Engineer: What chemical problem does this site pose? The target is a restriction endonuclease from Rhodobacterales, possibly just one domain of it, and the binder is a 72-residue minibinder.

Target sequence: MDKDQILKRVLAMFDVPVLQNNLRGLWVELMVAEILGPDWKQVGNDWAAWDLERSDGLRVEVKQSASAQSWGNSTTSPRFSIAAAKAYYPDGKTYTPNHSGRRLADLYIFAWHEGGDQRIVSEWRFFVIPAEQLPRQQKSIGLKAIRNLAAEIGAADLREKVTQMAA

Starting binder sequence: RRRRRRRRGDEEEEEEEERELEEILKELLKRLKKRFEKYTGGDPERAERMARKFLNYFEKFIKRYMKEQRQQ

The predicted pose of the binder on its target:
Amino acid sequence: MDKDQILKRVLAMFDVPVLQNNLRGLWVELMVAEILGPDWKQVGNDWAAWDLERSDGLRVEVKQSASAQSWGNSTTSPRFSIAAAKAYYPDGKTYTPNHSGRRLADLYIFAWHEGGDQRIVSEWRFFVIPAEQLPRQQKSIGLKAIRNLAAEIGAADLREKVTQMAA
Amino acid sequence: RRRRRRRRGDEEEEEEEERELEEILKELLKRLKKRFEKYTGGDPERAERMARKFLNYFEKFIKRYMKEQRQQ
Repeated sequence: MDKDQILKRVLAMFDVPVLQNNLRGLWVELMVAEILGPDWKQVGNDWAAWDLERSDGLRVEVKQSASAQSWGNSTTSPRFSIAAAKAYYPDGKTYTPNHSGRRLADLYIFAWHEGGDQRIVSEWRFFVIPAEQLPRQQKSIGLKAIRNLAAEIGAADLREKVTQMAA
Repeated sequence: RRRRRRRRGDEEEEEEEERELEEILKELLKRLKKRFEKYTGGDPERAERMARKFLNYFEKFIKRYMKEQRQQ
């Protein structure tokens, strides 16, 4: 396969308004990291128990869902995974069991999309919830329960909300 | 020595692959920056930061894809 075919294939994965689940997750994580600002970084290993980290060590888990799915179905009743990690690699190398069963992130950001184009940042809605406020025994949470725990906000308000809750 | 000859042939192939990958990543960066500007409200510096991070994730995918195509 030549260079142009590789370029075309990679761009085609992103050149659609409804992204495949894994790619949508990557996009949302990048979007949130950029919105939160330069003191935030993506944790770059596949085994981390949180997605984003502020320079002072604050840990954020990003969860996303969208009404439109790449296979053509839609939903208005999404569920988001909130199960505590059973183990993690804090340095990217050392297997560490999570014997406490507590969630290792400090905050969860839930991102929800119902618009026409999942690539457009302004079409995403967000909820910021301290990990300690999430149901301790549940492995998933629905959007209705999330709305009972936090106000729905847009991208323009996300940075300030996270700063406020992390103070 | 057979390992040395095989290694030297592999090294030339690896250098060509690295050059090819670098060209692909440069072109992808350019095209993704335009897309990300559109989707993030027109900030070219933000778009470039996001495009670079996106490509770091995808570099492993592209390398694997290139290797699989050669083995066919």

Analyst: Two binder helices must cover a greasy, mostly helical surface, including the target's Leu11, Phe14, Leu26 and Trp27, while accommodating charges such as its Asp15 and Glu34. Every structure and outcome here is computed, and none comes from an assay. Each step is compared with the parent, the best design so far.

Engineer: True or false: changing the binder's Arg31 to Ile and Arg35 to Phe weakens predicted binding.

Analyst: True, by a large margin. Both first-helix arginines lie against the target's Leu11, and Arg35 forms a salt bridge with its Asp15. The variant has no reliable pose. Losing that charge pair may contribute, but neither change is tested alone.

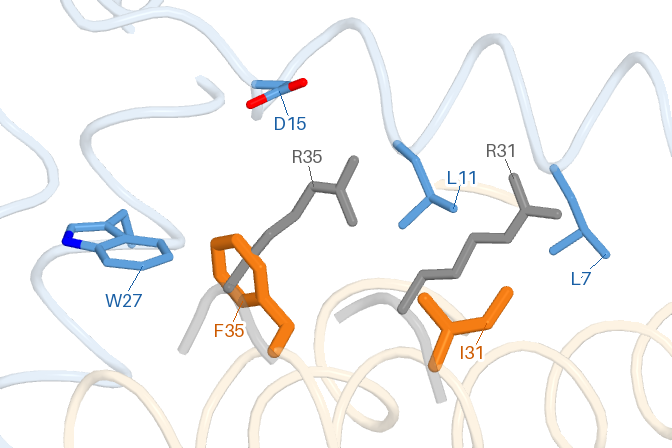
Arg35 to Phe and Arg31 to Ile near the target's Leu11 and Asp15, with old side chains gray, new ones orange and target residues blue. In every panel, a dashed line is a polar contact in that particular model; the text counts only contacts that most of the models share.

Engineer: Would Leu28 to Tyr, Lys53 to Asp, Phe54 to Tyr and Phe58 to Leu make the binder worse or better?

Analyst: Much worse, the prediction says. In the parent, the second helix's Phe54 and Phe58 cover the target's Leu23 and Leu26, Lys53 meets its Leu30, and Leu28 its Leu7. No convincing complex remains, perhaps because polar groups now face a greasy surface.

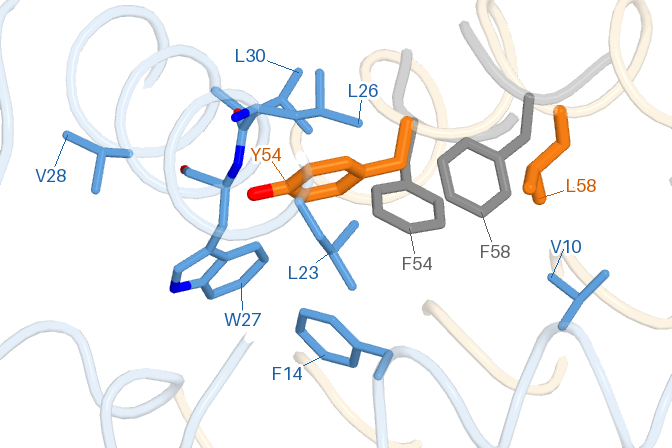
Phe54 to Tyr and Phe58 to Leu, overlaid on the parent's pose near the target's Val10, Phe14 and Leu26.

Engineer: How do Phe36 to Tyr, Arg49 to Lys, Tyr57 to Trp and Phe58 to Lys alter the interaction?

Analyst: The modelled interaction is greatly diminished, with no dependable placement. The parent's Phe36 rests on the target's Trp27, Arg49 pairs with its Glu34, and Tyr57 touches its Leu26. Lys58 is one suspect, since it would bury a charge beside the target's Val10 and Leu23.

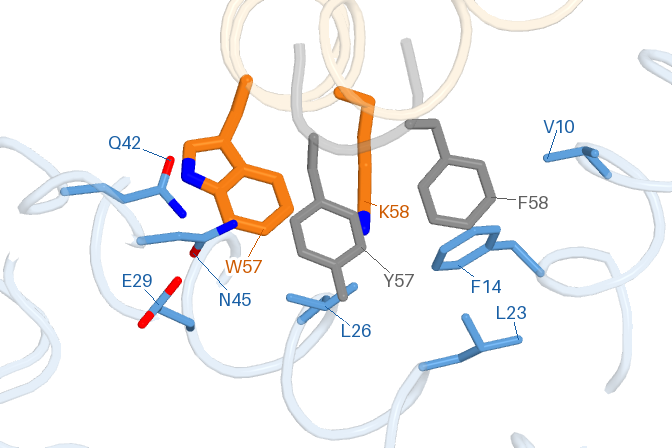
Phe58 to Lys and Tyr57 to Trp near the target's Val10, Leu23 and Leu26.

Engineer: Are Leu28 to Glu and Phe61 to Tyr likely to harm binding?

Analyst: No, they are predicted to help, and this becomes the parent. Glu28 keeps the target's Leu7 and Leu11 but loses its Val10, while position 61 lets go of its Met13. Those losses hardly explain a gain. A new salt bridge from the binder's Glu20 to the target's Lys3 may contribute.

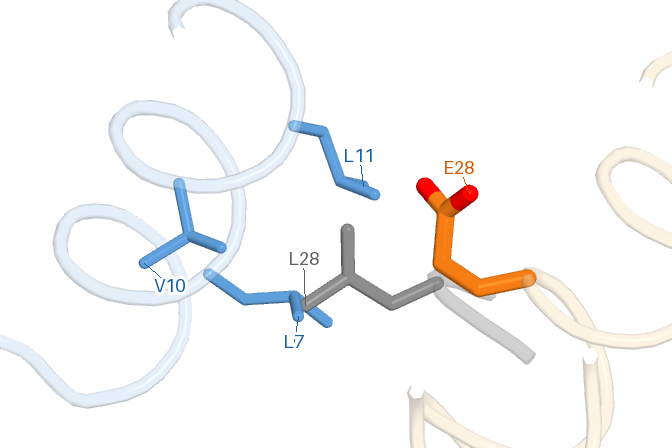
Leu28 to Glu beside the target's Leu7, Val10 and Leu11.

Engineer: True or false: Arg46 to His, Met50 to Phe, Phe54 to Asn and Phe58 to Leu weaken the binder.

Analyst: True, predicted binding falls steeply and the pose becomes uncertain. The parent's Arg46 pairs with the target's Glu34, Met50 and Phe54 cover its Trp27, and Phe58 its Val10. Small, polar Asn54 would probably leave greasy surface poorly covered.

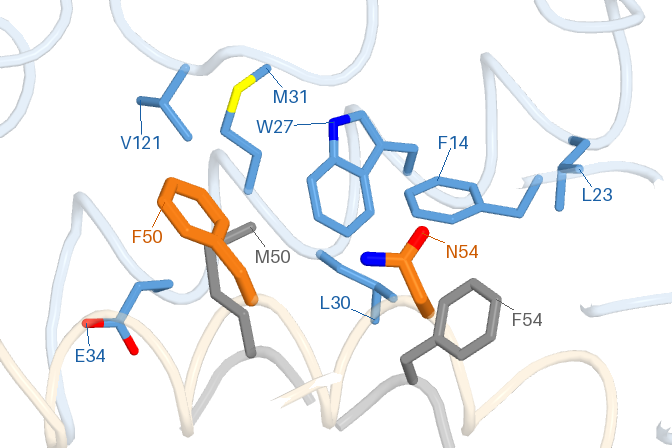
Met50 to Phe and Phe54 to Asn, overlaid on the parent's pose near the target's Phe14, Trp27 and Met31.

Engineer: Would Glu20 to Asp, Arg46 to Ala, Phe54 to Leu and Ile62 to Val make it worse or better?

Analyst: Neither, as modelled, so the parent stays. Asp20 still pairs with the target's Lys3, and Val62 still touches its Ile6. Leu54 keeps its Phe14 and Leu30, trading Val10 and Trp27 for Leu26. Ala46 gives up a salt bridge to the target's Glu34, apparently dispensable in this combination.

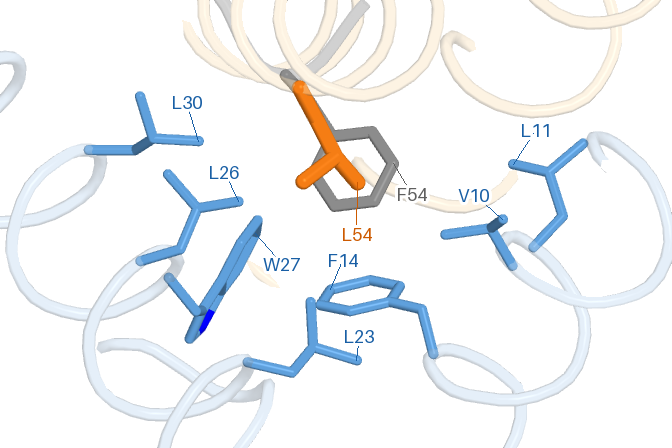
Phe54 to Leu among the target's Phe14, Leu26, Trp27 and Leu30.

Engineer: How do Phe36 to Thr and Arg46 to Ala alter the interaction?

Analyst: It is predicted to diminish sharply, leaving no trustworthy pose. Ala46 was just tolerated, albeit with other changes, so suspicion falls on Thr36. It replaces a ring against the target's Phe14 and Trp27 with a small, polar side chain.

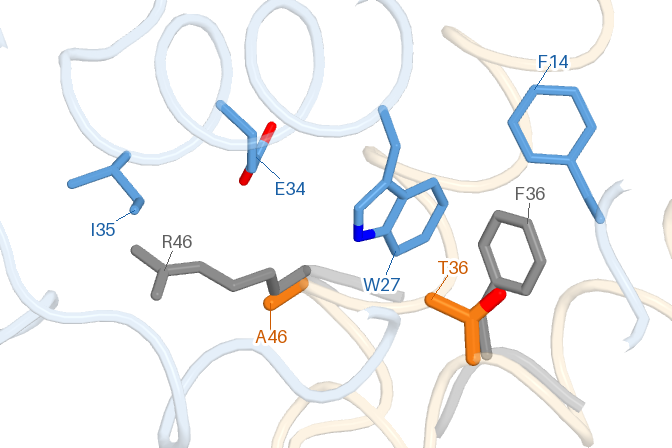
Arg46 to Ala and Phe36 to Thr near the target's Glu34, Phe14 and Trp27.

Engineer: Are Tyr39 to Phe and Arg49 to Gln likely to be harmful?

Analyst: Yes, very harmful in the prediction, which settles on no pose. The parent's Tyr39 hydrogen-bonds to the target's loop residue Arg119, and Arg49 pairs with its Glu34. Removing the hydroxyl or the charge could each be responsible.

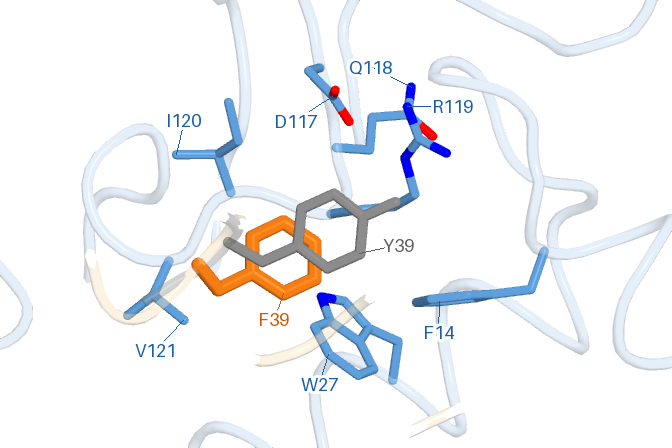
Tyr39 to Phe, overlaid on the parent's pose near the target's Phe14, Arg119 and Ile120.

Engineer: True or false: Arg35 to Asn, Tyr39 to Met, Tyr61 to Phe and Tyr65 to Arg weaken binding.

Analyst: True, it is computed to be far weaker, without a credible complex. Asn35 cannot form a salt bridge with the target's Asp15, and Met39 lacks the ring that lay on its Phe14. The parent's Tyr65 touches the target's Met1 and Ile6, while Tyr61 has no lasting contact. The causes cannot be separated.

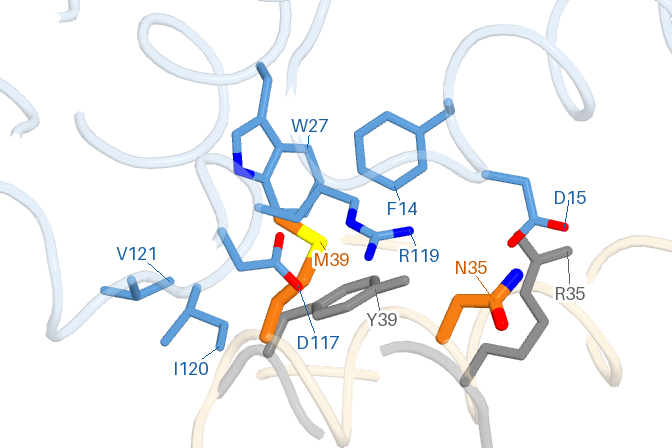
Tyr39 to Met and Arg35 to Asn, overlaid on the parent's pose near the target's Phe14, Asp15 and Arg119.

Engineer: Would Glu17 to Thr, Arg49 to Tyr, Lys53 to Glu and Tyr57 to Phe make it worse or better?

Analyst: Far worse, with no firm pose predicted. The parent's Glu17 only grazes the target's Lys3, and Tyr57 meets its Leu26. Arg49 and Lys53 both pair with the target's Glu34, so removing one charge and reversing the other plausibly turns attraction into repulsion.

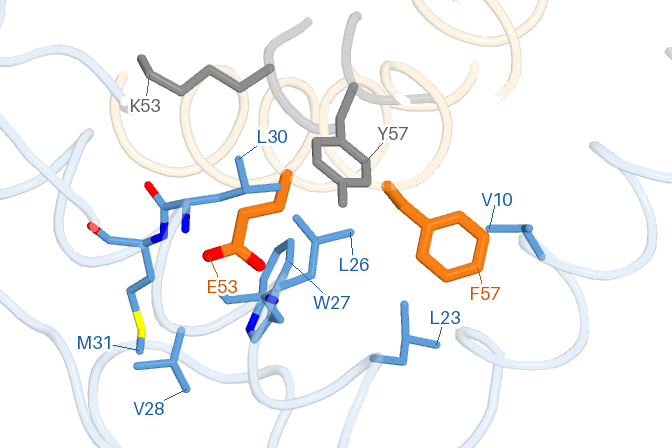
Tyr57 to Phe and Lys53 to Glu, overlaid on the parent's pose near the target's Leu23, Leu26 and Leu30.

Engineer: How do Phe36 to Ile, Thr40 to Val, Arg46 to His and Tyr57 to Pro alter the interaction?

Analyst: It is greatly diminished in the model, and no pose is secure. The changes disturb contacts with the target's Trp27, Val121 (a faint one), Glu34 and Leu26, respectively. Pro57 may also bend the binder's second helix, since proline cannot donate a backbone hydrogen bond.

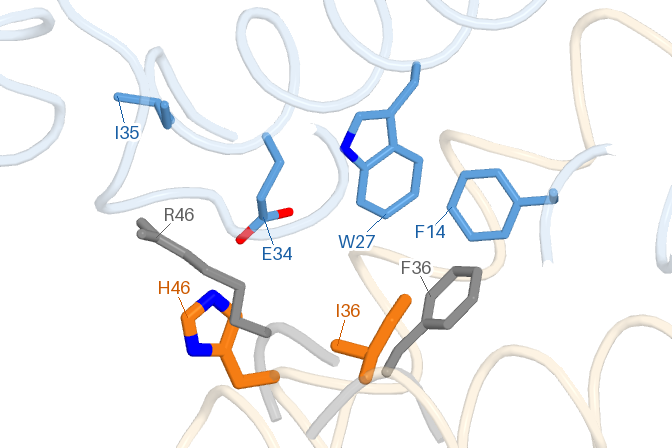
Arg46 to His and Phe36 to Ile, overlaid on the parent's pose near the target's Glu34, Phe14 and Trp27.

Engineer: Are Asp10 to Ser, Glu17 to Phe, Glu48 to Asp and Ile62 to Val likely to be harmful?

Analyst: Yes, the expected loss is large and the placement unreliable. Contacts don't explain it. The binder's Asp10, Glu17 and Glu48 make little or no contact, and Val62, facing the target's Lys3 and Ile6, was tolerated earlier.

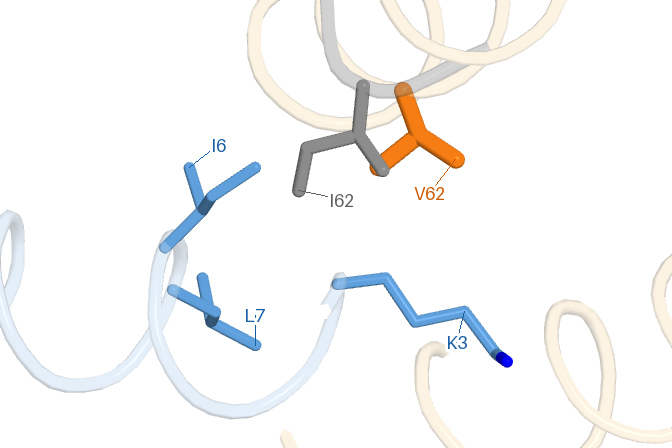
Ile62 to Val, overlaid on the parent's pose near the target's Lys3, Ile6 and Leu7.

Engineer: True or false: Phe54 to Leu and Tyr65 to Leu weaken the binder.

Analyst: False; predicted binding barely shifts, and the parent stays. Leu54 again covers the target's Phe14, Leu26 and Leu30. Leu65 keeps its Ile6 but loses the hydrogen bond to its Met1 backbone. Greasy contact seems sufficient at both positions here.

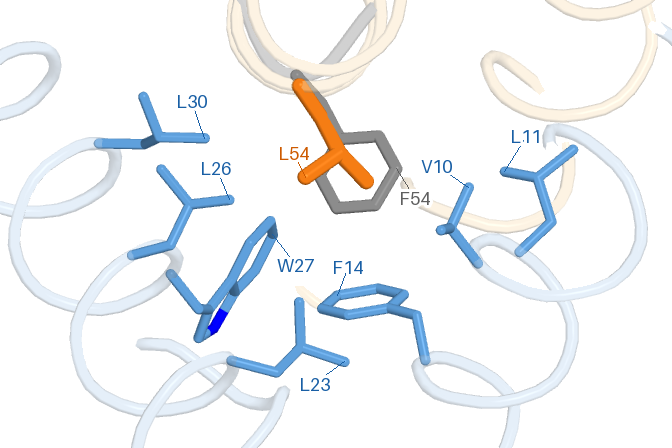
Phe54 to Leu near the target's Phe14, Leu26 and Leu30.

Engineer: Would Glu17 to Ile, Leu25 to Tyr, Leu32 to Gly and Phe36 to Tyr make it worse or better?

Analyst: Much worse, by prediction, with no clear docking. The parent's Leu25, Leu32 and Phe36 cover the target's Leu7, Leu11 and Trp27, respectively. Glycine removes a side chain and tends to loosen helices, while Tyr36 brings a hydroxyl toward greasy surface. Either could matter.

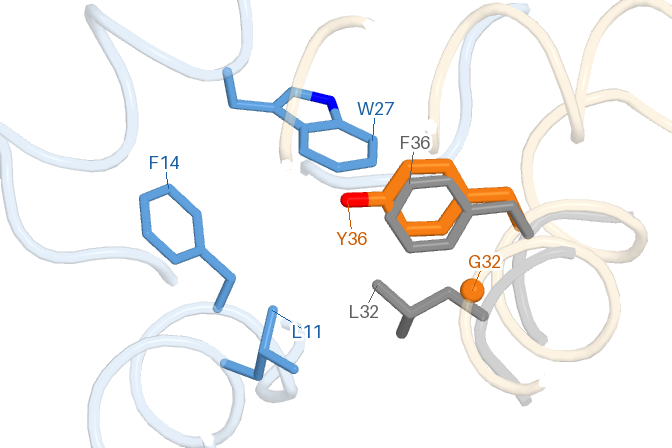
Phe36 to Tyr and Leu32 to Gly near the target's Leu11, Phe14 and Trp27.

Engineer: How do Glu28 to Leu, Phe36 to Val, Tyr57 to Phe and Gln69 to Thr alter the interaction?

Analyst: The predicted interaction is enhanced, making this the parent. The pose shifts, and Phe57 reaches the target's Met13, Asn22 and Leu23 as well as Leu26. Leu28 regains the target's Val10, Thr69 picks up its Met1, and Val36 keeps Trp27 but loses Phe14. Broader greasy coverage may explain the gain, but Phe57 also appeared in a losing step, and no single change earns the credit.

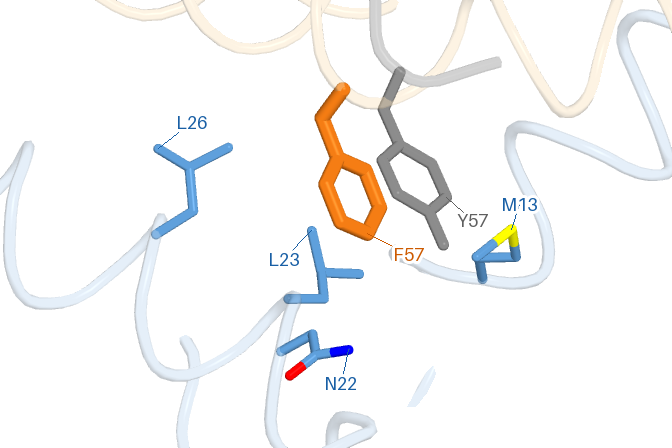
Tyr57 to Phe near the target's Met13, Asn22, Leu23 and Leu26, with the old binder overlaid on the new pose.

Engineer: Are Leu28 to Lys and Phe54 to Tyr likely to be harmful?

Analyst: Yes, severely so in the prediction, which finds no convincing pose. Lys28 puts a charge by the target's Leu7 and Leu11, though glutamate was accepted there. Tyr54, now in its second losing combination, may bury a hydroxyl among the target's Phe14, Leu23 and Trp27.

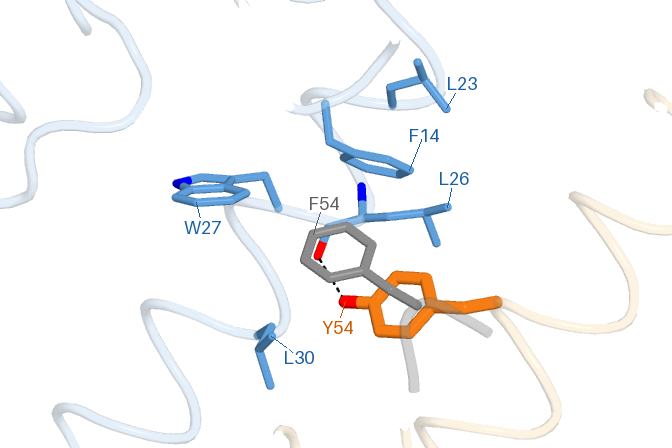
Phe54 to Tyr among the target's Phe14, Leu23, Leu26, Trp27 and Leu30.

Engineer: True or false: Phe57 to Leu, Ile62 to Thr, Tyr65 to Phe and Met66 to Phe weaken binding.

Analyst: True, it is predicted to be weaker. Leu57 retains only the target's Leu26. Thr62 merely brushes its Ile6, which Phe65 loses and Phe66 keeps. Thinner coverage seems to outweigh a restored backbone hydrogen bond between the binder's Tyr39 and the target's Val121.

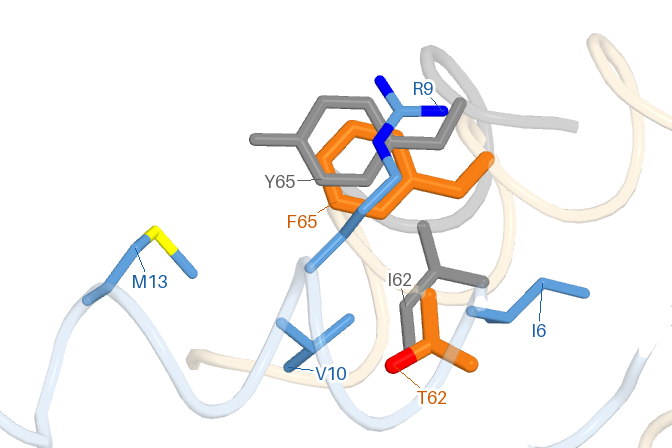
Tyr65 to Phe and Ile62 to Thr near the target's Ile6, Arg9 and Val10.

Engineer: Would Arg35 to His and Phe54 to Trp make it worse or better?

Analyst: Far worse, as computed. His35 still touches the target's Asp15 but loses the salt bridge. Trp54 loses the target's Leu23 and Leu26, perhaps because it is too bulky to sit as phenylalanine does. The binder's Arg31 and Arg46 lose their salt bridges too.

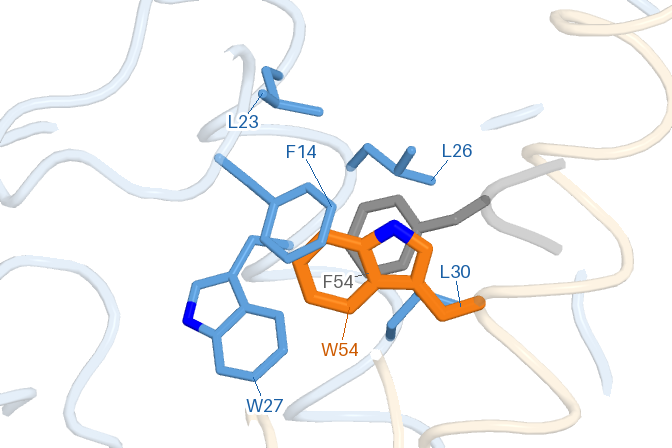
Phe54 to Trp among the target's Phe14, Leu23, Leu26, Trp27 and Leu30.

Engineer: Which design is best overall, and what does this target want?

Analyst: The design from step 15, predicted to bind far better than the start. It carries Phe36 to Val, Tyr57 to Phe, Phe61 to Tyr and Gln69 to Thr, with Leu28 restored.

Its sequence: RRRRRRRRGDEEEEEEEERELEEILKELLKRLKKRVEKYTGGDPERAERMARKFLNFFEKYIKRYMKETRQQ

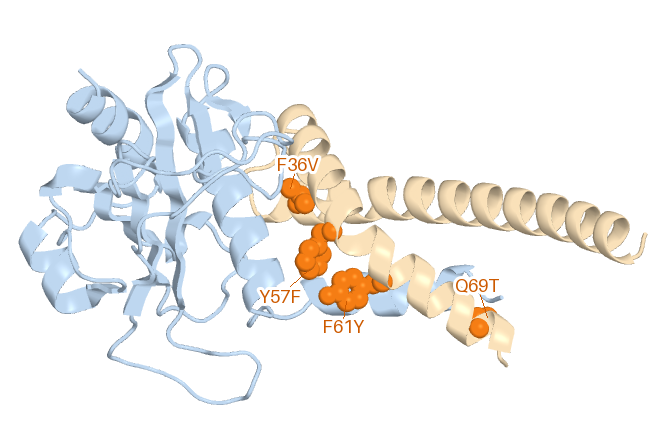
The whole final complex, with the target pale blue, the binder pale orange and side chains that differ from the start as orange spheres.

Analyst: The predictions favor a greasy core, with Phe or Leu at binder position 54 against the target's Phe14 and Leu30, and Phe57 and Phe58 over its Met13 and Leu23. The binder's Leu28 and Leu32 cover the target's Leu11, and Ile62 and Tyr65 its Ile6. Position 36 works as Phe or, in the shifted pose, Val.

Around that core, they favor keeping the binder's Arg35 for the target's Asp15, Arg49 for its Glu34 and Tyr39 for its Arg119, while Arg46 looks more expendable. They disfavor Tyr, Asn or Trp at binder position 54, replacing Phe58, acids at 53, and proline or glycine within the contacting helices. Since every step combines changes, each of these preferences is an inference.